Target, Mediator of RNA polymerase II transcription subunit 21 from Fusarium (possibly a single domain): MSRVPRSVEDGQFDSQTGSPNESINTQAIMDQLERLTAPADVAVLYEALPESWRQDNIQRILARIAATTSDMEQFVQNPQTARLLAREGPPEQLQRDYAATKERANTLRIKIDMAKEDIKELTDMYIPGVDEDKLGDLIVQLKAQVQGLEAICNSF

Starting binder, an 89-residue helical minibinder: SMSMKRIKKIAKNAAALIEKFIKMGDLKNADVLLGVWDELLTEIEKNIEEAEEKGDEEKAEKFKKLLKEKEKIFEELEKKFEKRKKELQ

Co-folded model of the target and the binder:
Amino acid sequence: MSRVPRSVEDGQFDSQTGSPNESINTQAIMDQLERLTAPADVAVLYEALPESWRQDNIQRILARIAATTSDMEQFVQNPQTARLLAREGPPEQLQRDYAATKERANTLRIKIDMAKEDIKELTDMYIPGVDEDKLGDLIVQLKAQVQGLEAICNSF
Amino acid sequence: SMSMKRIKKIAKNAAALIEKFIKMGDLKNADVLLGVWDELLTEIEKNIEEAEEKGDEEKAEKFKKLLKEKEKIFEELEKKFEKRKKELQ
């Protein structure tokens, strides 16, 4: 390497953890990148990455989805949301509550869209016979959960 | 040595994926691909050296232009990576 190699700046992955236990096969990654017909096809790239890195990515995506579904569930379970859905209360209070609730629903729609992309990515990473069946079942569950919560948010 | 067509294809796809992984907060995979980009710059430099050894100045200049372009993109991607890393701390 004639240039200064990419710095080991100890970002999120300090030099101890930034040196993965498995070796990175740069040539295999380059071969996979050359074969891509669509840049968004990450499944082909994951074939060249160390298995522990694929597993770490799966867990990070699951954590993001869980945080989003938790936020969505808190929104749905909020008594103000429930009263609005049931149209219970004085008209002036419902109108004020609706405006506030609609704004929170709008904010959640952004997170919902990101969660849908995360679920799509999880689906693309899933390898039958390699990954546990319970992960496949969980992906199906998350799709249904996000879809149901999205429908409630969209009613506003 | 790696051909210009192959370098351009790999660089195009790597840049798109680095951007995607940064957006997703997947900094481990973004970091791996930035390392791949660094190796790609080394392959460009090998082509420059080879062309200069053969006296092929036209080919050397084409790869020097490519190197300069890809170094600029690398710096931009590294800035985005570092910004995202700080956001996630």
């Amino acid at each position: 390497m004639s240039r200064v190699p990419r710095s080991v700046e100890d970002g999120q992955f300090d030099s101890q953890t930034g040196s993965p236990n498995e070796s990175i096969n740069t040539q295999a990654i380059m071969d996979q990148l050359e074969r891509l017909t669509a840049p968004a096809d990450v499944a082909v790239l994951y074939e060249a990455l160390p298995e522990s890195w694929r597993q770490d990515n799966i867990q990070r995506i699951l954590a993001r989805i869980a945080a989003t579904t938790s936020d969505m569930e808190q929104f749905v379970q909020n008594p103000q949301t429930a009263r609005l859905l049931a149209r219970e209360g004085p008209p002036e209070q419902l109108q004020r509550d609706y405006a506030a609730t609609k704004e929170r629903a709008n904010t959640l729609r952004i997170k919902i869209d990101m969660a849908k992309e995360d679920i799509k990515e999880l689906t693309d990473m899933y390898i039958p016979g390699v990954d546990e069946d319970k992960l496949g079942d969980l992906i199906v569950q998350l799709k249904a959960q996000v879809q149901g919560l999205e429908a409630i948010c969209n009613s506003f | 040595s790696m051909s210009m067509k192959r370098i351009k294809k790999i660089a195009k796809n790597a840049a798109a994926l680095i951007e995607k992984f940064i957006k997703m907060g997947d900094l481990k995979n973004a970091d791996v691909l930035l390392g791949v980009w660094d190796e790609l710059l080394t392959e460009i430099e090998k082509n420059i050296e080879e062309a200069e050894e053969k006296g092929d100045e036209e080919k050397a200049e084409k790869f020097k232009k490519l190197l300069k372009e890809k170094e600029k993109i690398f710096e931009e991607l590294e800035k985005k990576f570092e910004k995202r890393k700080k956001e996630l701390q």

The site comprised the target's N-terminal loop, including Arg3 and Arg6, a largely nonpolar stretch from Ile24 to Trp53, and a charged edge around Arg60, Arg64 and Glu121. Binder helices 1 and 2 made most of the contacts. All structures and outcomes reflect computational prediction rather than laboratory measurement. Each mutant was compared with the reference, the best binder up to that point.

## Mutant 1

Modeling suggested that Ala14Pro + Asp26Asn + Glu39Asp loosened binding. No reliable pose emerged. In the reference, binder Asp26 formed a salt bridge with target Arg60, and binder Glu39 lay against target Thr26 and Met30. Removing that charge, shortening residue 39 or placing proline in helix 1 could each have been responsible.

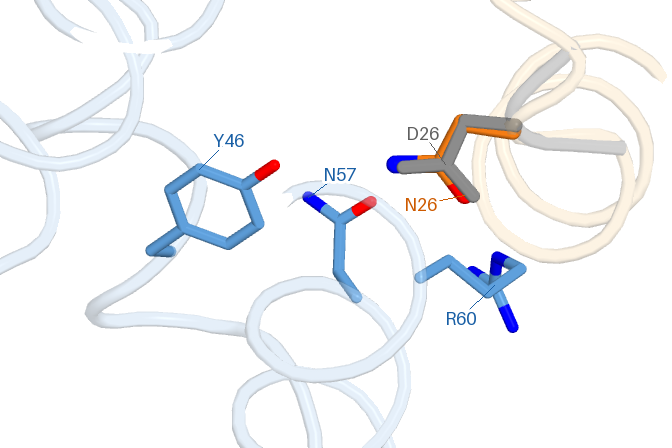
Asp26Asn, overlaid on the reference pose near target Tyr46, Asn57 and Arg60, with the old side chain gray, the new orange and target residues blue. Here and below, any dashes link polar atoms that lie close in one sampled model; the text counts only contacts that most of the models share.

## Mutant 2

With Met24Leu + Asp31Leu + Leu41Ile, predicted association seemed to hold. Binder Leu24 kept the backbone hydrogen bond to target Arg64 but lost contact with Glu121. Binder Leu31 exchanged a salt bridge with target Arg6 for packing against Val8, while residue 41 stayed on target Arg3. The changes were not retained.

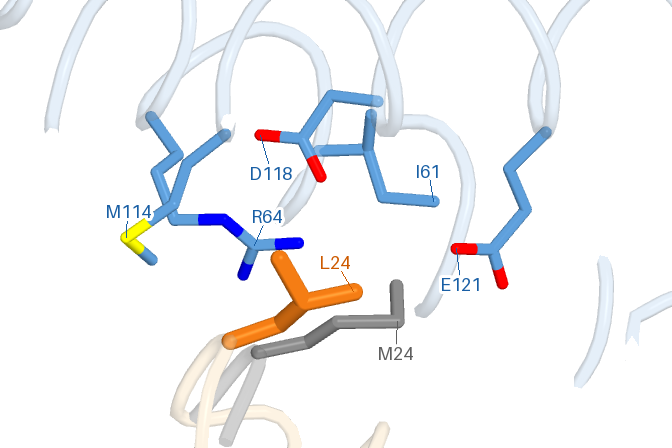
Met24Leu with target Ile61, Arg64, Met114, Asp118 and Glu121.

## Mutant 3

For Leu34Gly, the prediction was no change in affinity. Glycine gave up leucine's packing on target Arg6 and only grazed Phe13. Binder Asp31 shifted from target Arg6 to the backbone of Phe13 and Asp14, possibly compensating. The reference stayed the same.

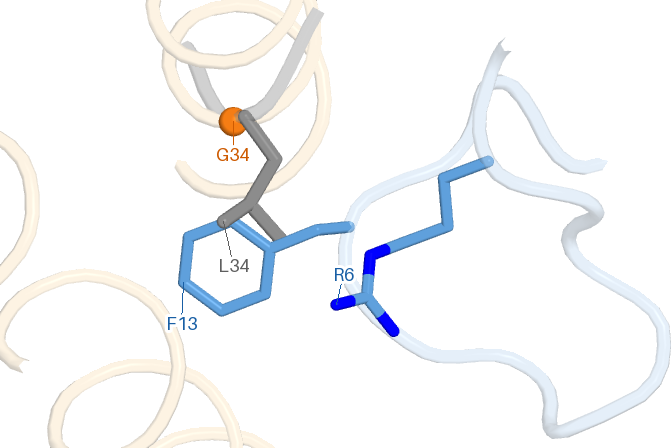
Leu34Gly with target Arg6 and Phe13.

## Mutant 4

Met24Gln was predicted to be a greatly improved binder. At the end of helix 1, methionine had rested against target Glu121 and made a backbone hydrogen bond to Arg64. Glutamine instead hydrogen-bonded to target Asp118 and Glu121, its amide plausibly suiting these carboxylates. Binder Asn29 also gained a hydrogen bond to target Trp53. This mutant became the reference.

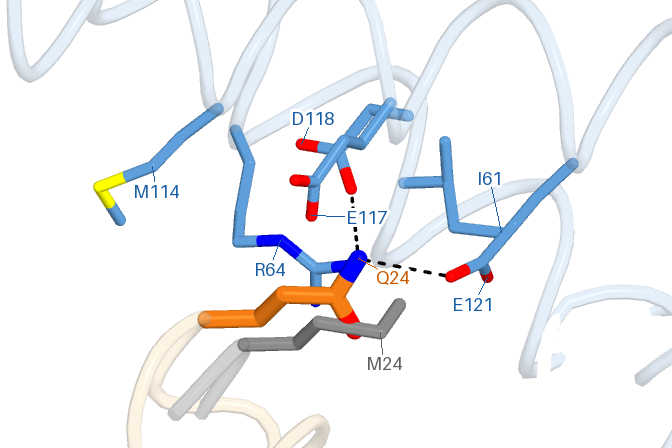
Met24Gln with target Ile61, Arg64, Met114, Glu117, Asp118 and Glu121.

## Mutant 5

The modeled complex indicated that Ala16Pro weakened binding. Both residues touched target Pro39, but hydrogen bonds from binder Lys9 to the target Leu36 backbone and from binder Asn29 to target Trp53 disappeared. Proline lacks a backbone NH and may have distorted helix 1.

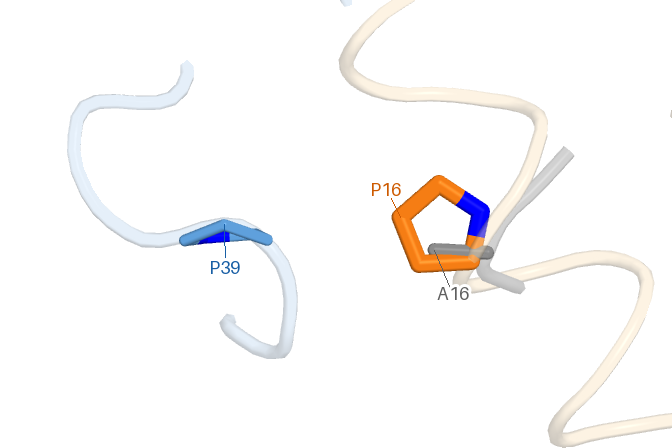
Ala16Pro with target Pro39.

## Mutant 6

With Val36Ile, modeled association appeared to deteriorate. The larger side chain, in helix 2, met the same target residues as valine: Thr26, Ile29 and Met30. These contacts did not explain the decline.

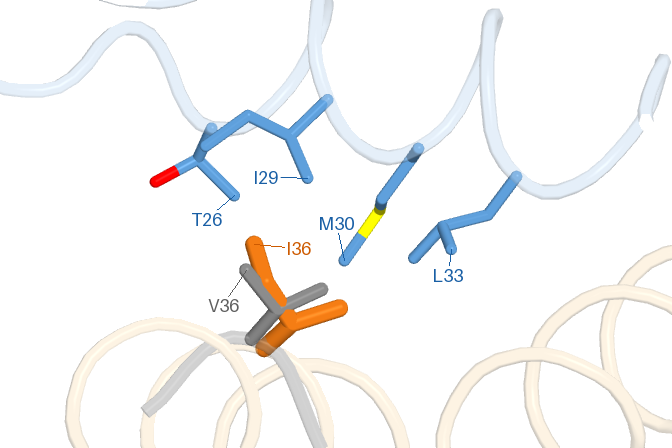
Val36Ile with target Thr26, Ile29, Met30 and Leu33.

## Mutant 7

For Glu39Ile, the predicted outcome was a large loss of affinity. Isoleucine still lay against target Thr26 and Met30, but binder Lys28 left target Arg60 and binder Asn29 lost its bond to target Trp53. Glutamate, whose methylenes can pack while its carboxylate remains solvated, may have fitted better than a branched hydrocarbon.

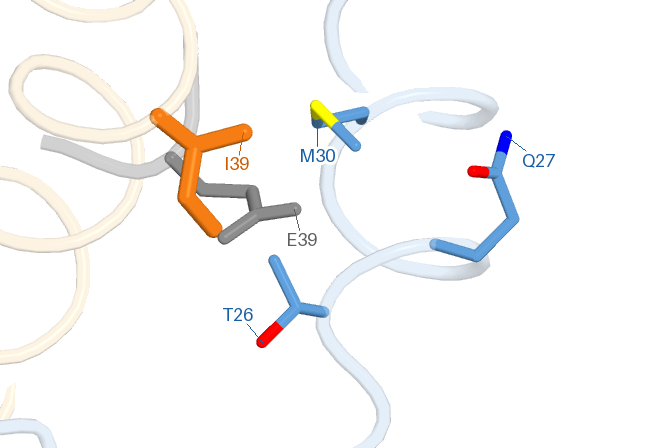
Glu39Ile with target Thr26, Gln27 and Met30.

## Mutant 8

Asn13Tyr + Ala16Pro + Val36Ile was computed to be a severely impaired binder. Binder Asn13 had hydrogen-bonded to the backbone of target Leu33 and Leu36. Tyrosine kept only the latter bond and spread across Leu36 to Pro39. The other two changes preserved their contacts, but each had been unfavorable alone, leaving tyrosine's share uncertain.

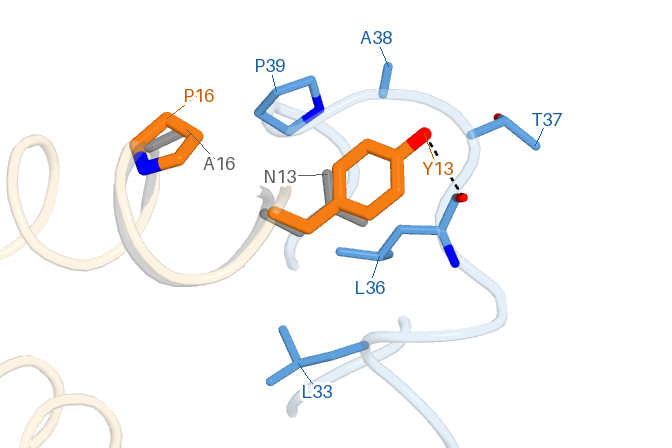
Asn13Tyr + Ala16Pro with target Leu33, Leu36, Thr37, Ala38 and Pro39.

## Mutant 9

Modeling suggested that Leu17Ala loosened binding greatly. Leucine, in helix 1, had packed against target Pro39, whereas alanine barely reached Pro39, Val42 and Leu45. Neighboring binder residues gained contacts, but the truncation probably left this nonpolar surface poorly filled.

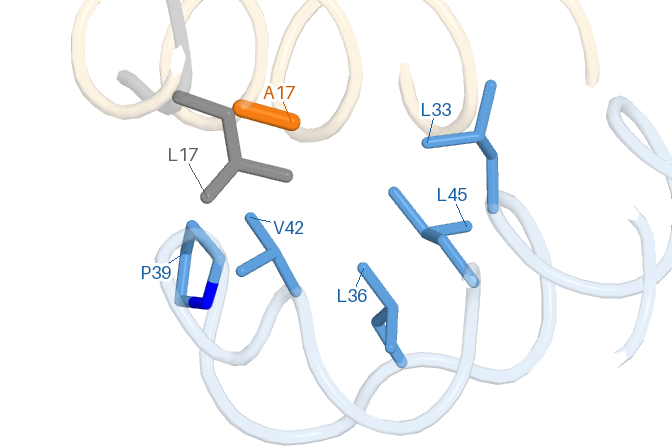
Leu17Ala with target Leu33, Leu36, Pro39, Val42 and Leu45.

## Mutant 10

With Lys9Ser, predicted association seemed unchanged. Serine lost lysine's hydrogen bond to the target Leu36 backbone and most of its contact with Glu34, suggesting that neither was essential. The change was not kept.

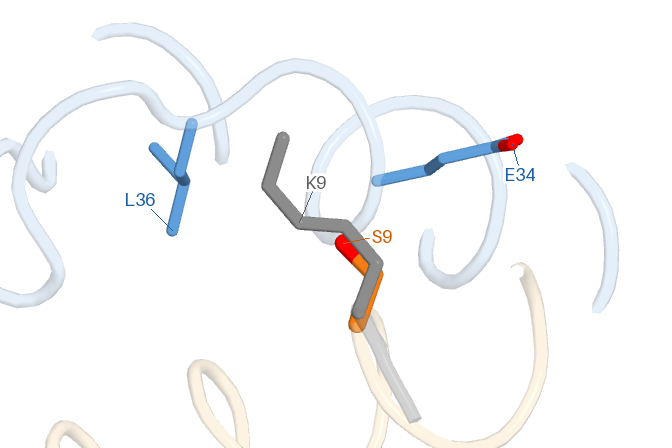
Lys9Ser with target Glu34 and Leu36.

## Mutant 11

For Leu17Ser, a loss of affinity was predicted. Serine gave up target Pro39 and only brushed Leu33, Leu36, Ala40 and Leu45, while binder Phe21 lost target Leu45. Both small replacements thus pointed to a need for bulk, although the contacts did not show why serine cost less than alanine.

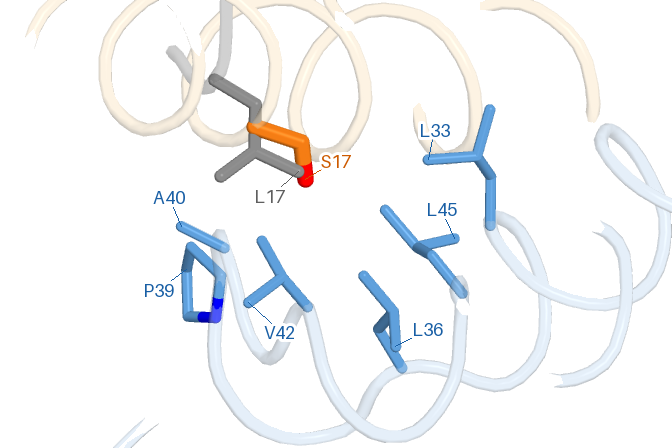
Leu17Ser with target Leu33, Leu36, Pro39, Ala40, Val42 and Leu45.

## Mutant 12

Lys9Met + Ile10Val + Glu39Leu was predicted to be a strongly impaired binder. Binder Met9 lost the bond to target Leu36, and binder Val10 still touched target Met30, Leu33 and Glu34. Binder Leu39 stayed on target Thr26 and Met30, with the same distant losses seen for Glu39Ile. That resemblance implicated position 39 without isolating it.

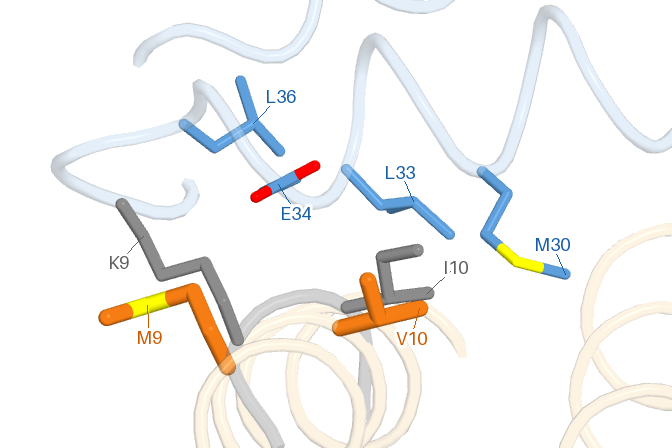
Ile10Val + Lys9Met with target Met30, Leu33, Glu34 and Leu36.

## Mutant 13

The modeled complex suggested that Lys9Arg did not alter binding. Arginine preserved lysine's contacts and added a hydrogen bond to the target Glu34 backbone. As with serine, the position appeared permissive, and lysine was retained.

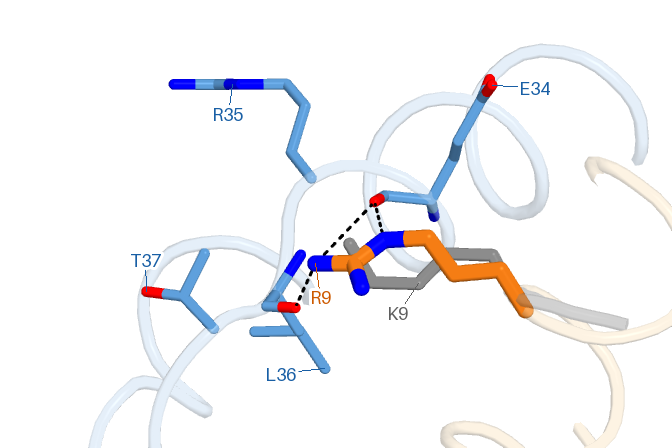
Lys9Arg with target Glu34, Arg35, Leu36 and Thr37.

## Mutant 14

With Lys20Arg + Gln24Met + Asn29Val, predicted association seemed to improve. Binder Arg20 kept the salt bridge to target Glu121, added one to Asp124 and packed on Val42, despite approaching the like-charged Lys120. The restored Met24 exchanged glutamine's hydrogen bonds for backbone bonds to target Arg60 and Arg64 and packing on Glu121. Binder Val29 replaced hydrogen bonds to target Trp53 and Asn57 with nonpolar contact to Leu49 and Trp53.

Broader charge pairing and hydrophobic burial may have outweighed the loss of glutamine, but no single change could be credited. All three entered the reference.

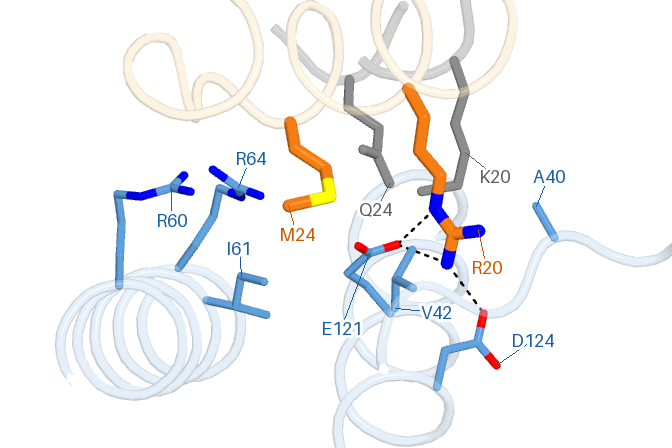
Gln24Met + Lys20Arg with target Ala40, Val42, Arg60, Ile61, Arg64, Glu121 and Asp124.

## Mutant 15

For Leu27Arg + Leu41His + Phe74Glu, the computed outcome was unchanged affinity. Binder residue 27 remained on target Phe13, binder His41 added a hydrogen bond to target Arg3, and binder residue 74 moved from target Arg6 to Arg3. Lost salt bridges from binder Lys23 and Asp31 may have offset any benefit. None of the changes was kept.

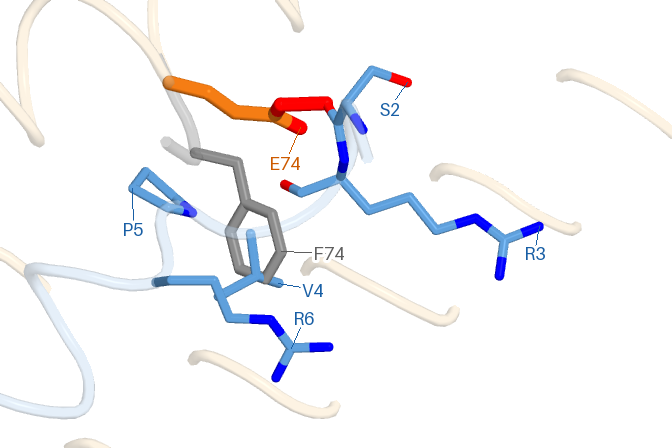
Phe74Glu with target Ser2, Arg3, Val4, Pro5 and Arg6.

## Mutant 16

Val36Ile, on the current reference, was predicted to be an improved binder. Here valine had touched only target Ile29 and Met30, and isoleucine also reached Thr26. In mutant 6, valine already contacted all three, so the extra methyl group may have helped only once the pose had shifted. This mutant became the reference.

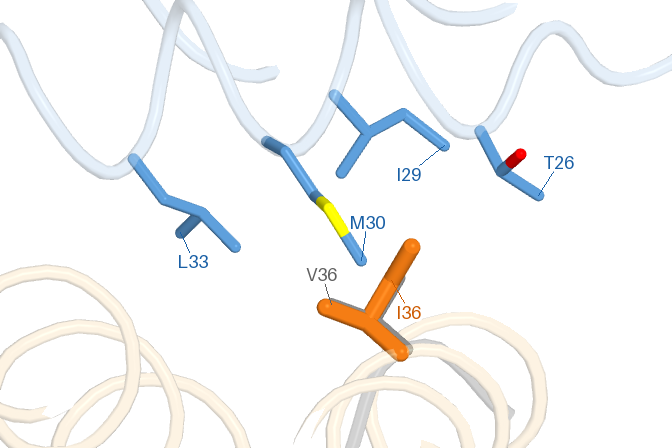
Val36Ile with target Thr26, Ile29, Met30 and Leu33.

## Mutant 17

Modeling indicated that Ile48Thr + Glu49Lys + Glu52Met left binding about the same. These helix 2 positions made no persistent target contact before or after, which probably explained their tolerance. The reference was retained.

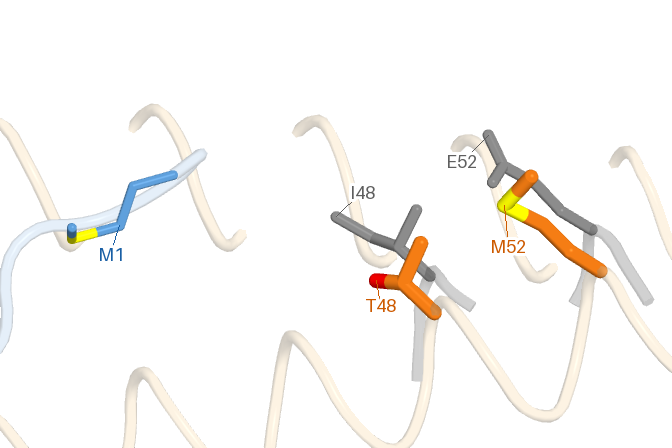
Ile48Thr + Glu52Met with target Met1.

## Mutant 18

With Val29Phe, predicted association deteriorated sharply. Valine had sat against target Leu49 and Trp53, whereas phenylalanine contacted Tyr46, Trp53 and Asn57. Binder Arg20 lost its salt bridge to target Asp124, and binder Asp26 approached the like-charged target Glu121. The ring was probably too large for a space that had accommodated asparagine and valine.

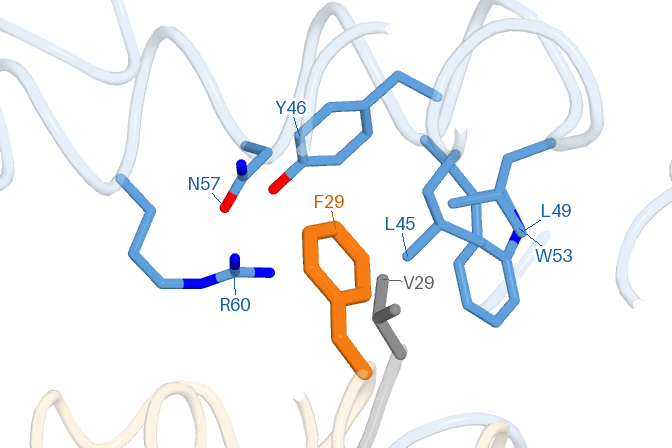
Val29Phe with target Leu45, Tyr46, Leu49, Trp53, Asn57 and Arg60.

## Final design and site preferences

Mutant 16 was the best design overall: SMSMKRIKKIAKNAAALIERFIKMGDLKVADVLLGIWDELLTEIEKNIEEAEEKGDEEKAEKFKKLLKEKEKIFEELEKKFEKRKKELQ

It differed from the start by Lys20Arg + Asn29Val + Val36Ile and was predicted to bind far better, with a confidently modeled interface.

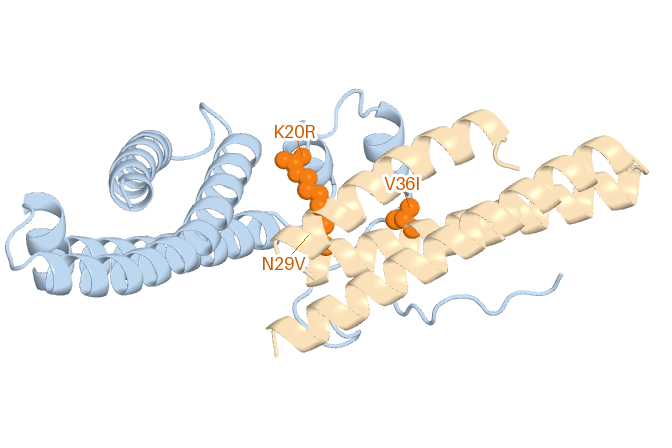
The final complex, with the target pale blue, the binder pale orange and side chains differing from the start as orange spheres.

The predictions favored a nonpolar center, with binder Leu17 against target Leu36, compact Val29 against Leu49 and Trp53, and Ile36 against Thr26, Ile29 and Met30, although isoleucine helped only in the later background. Binder Ile10, Phe21, Val32 and Leu33 completed this surface but were not tested individually.

At the edges, the favored design paired binder Arg20 with target Glu121 and Asp124, and binder Asp31, Asp38, Glu45 and Glu78 with target Arg3 or Arg6. Binder position 24 favored glutamine as a single change, although methionine served alongside Arg20 and Val29. Binder positions 9, 34, 48, 49 and 52 tolerated substitution.

The predictions argued against proline in binder helix 1, small residues at position 17, a bulky ring at 29, and replacement of Glu39 with a branched hydrophobic residue.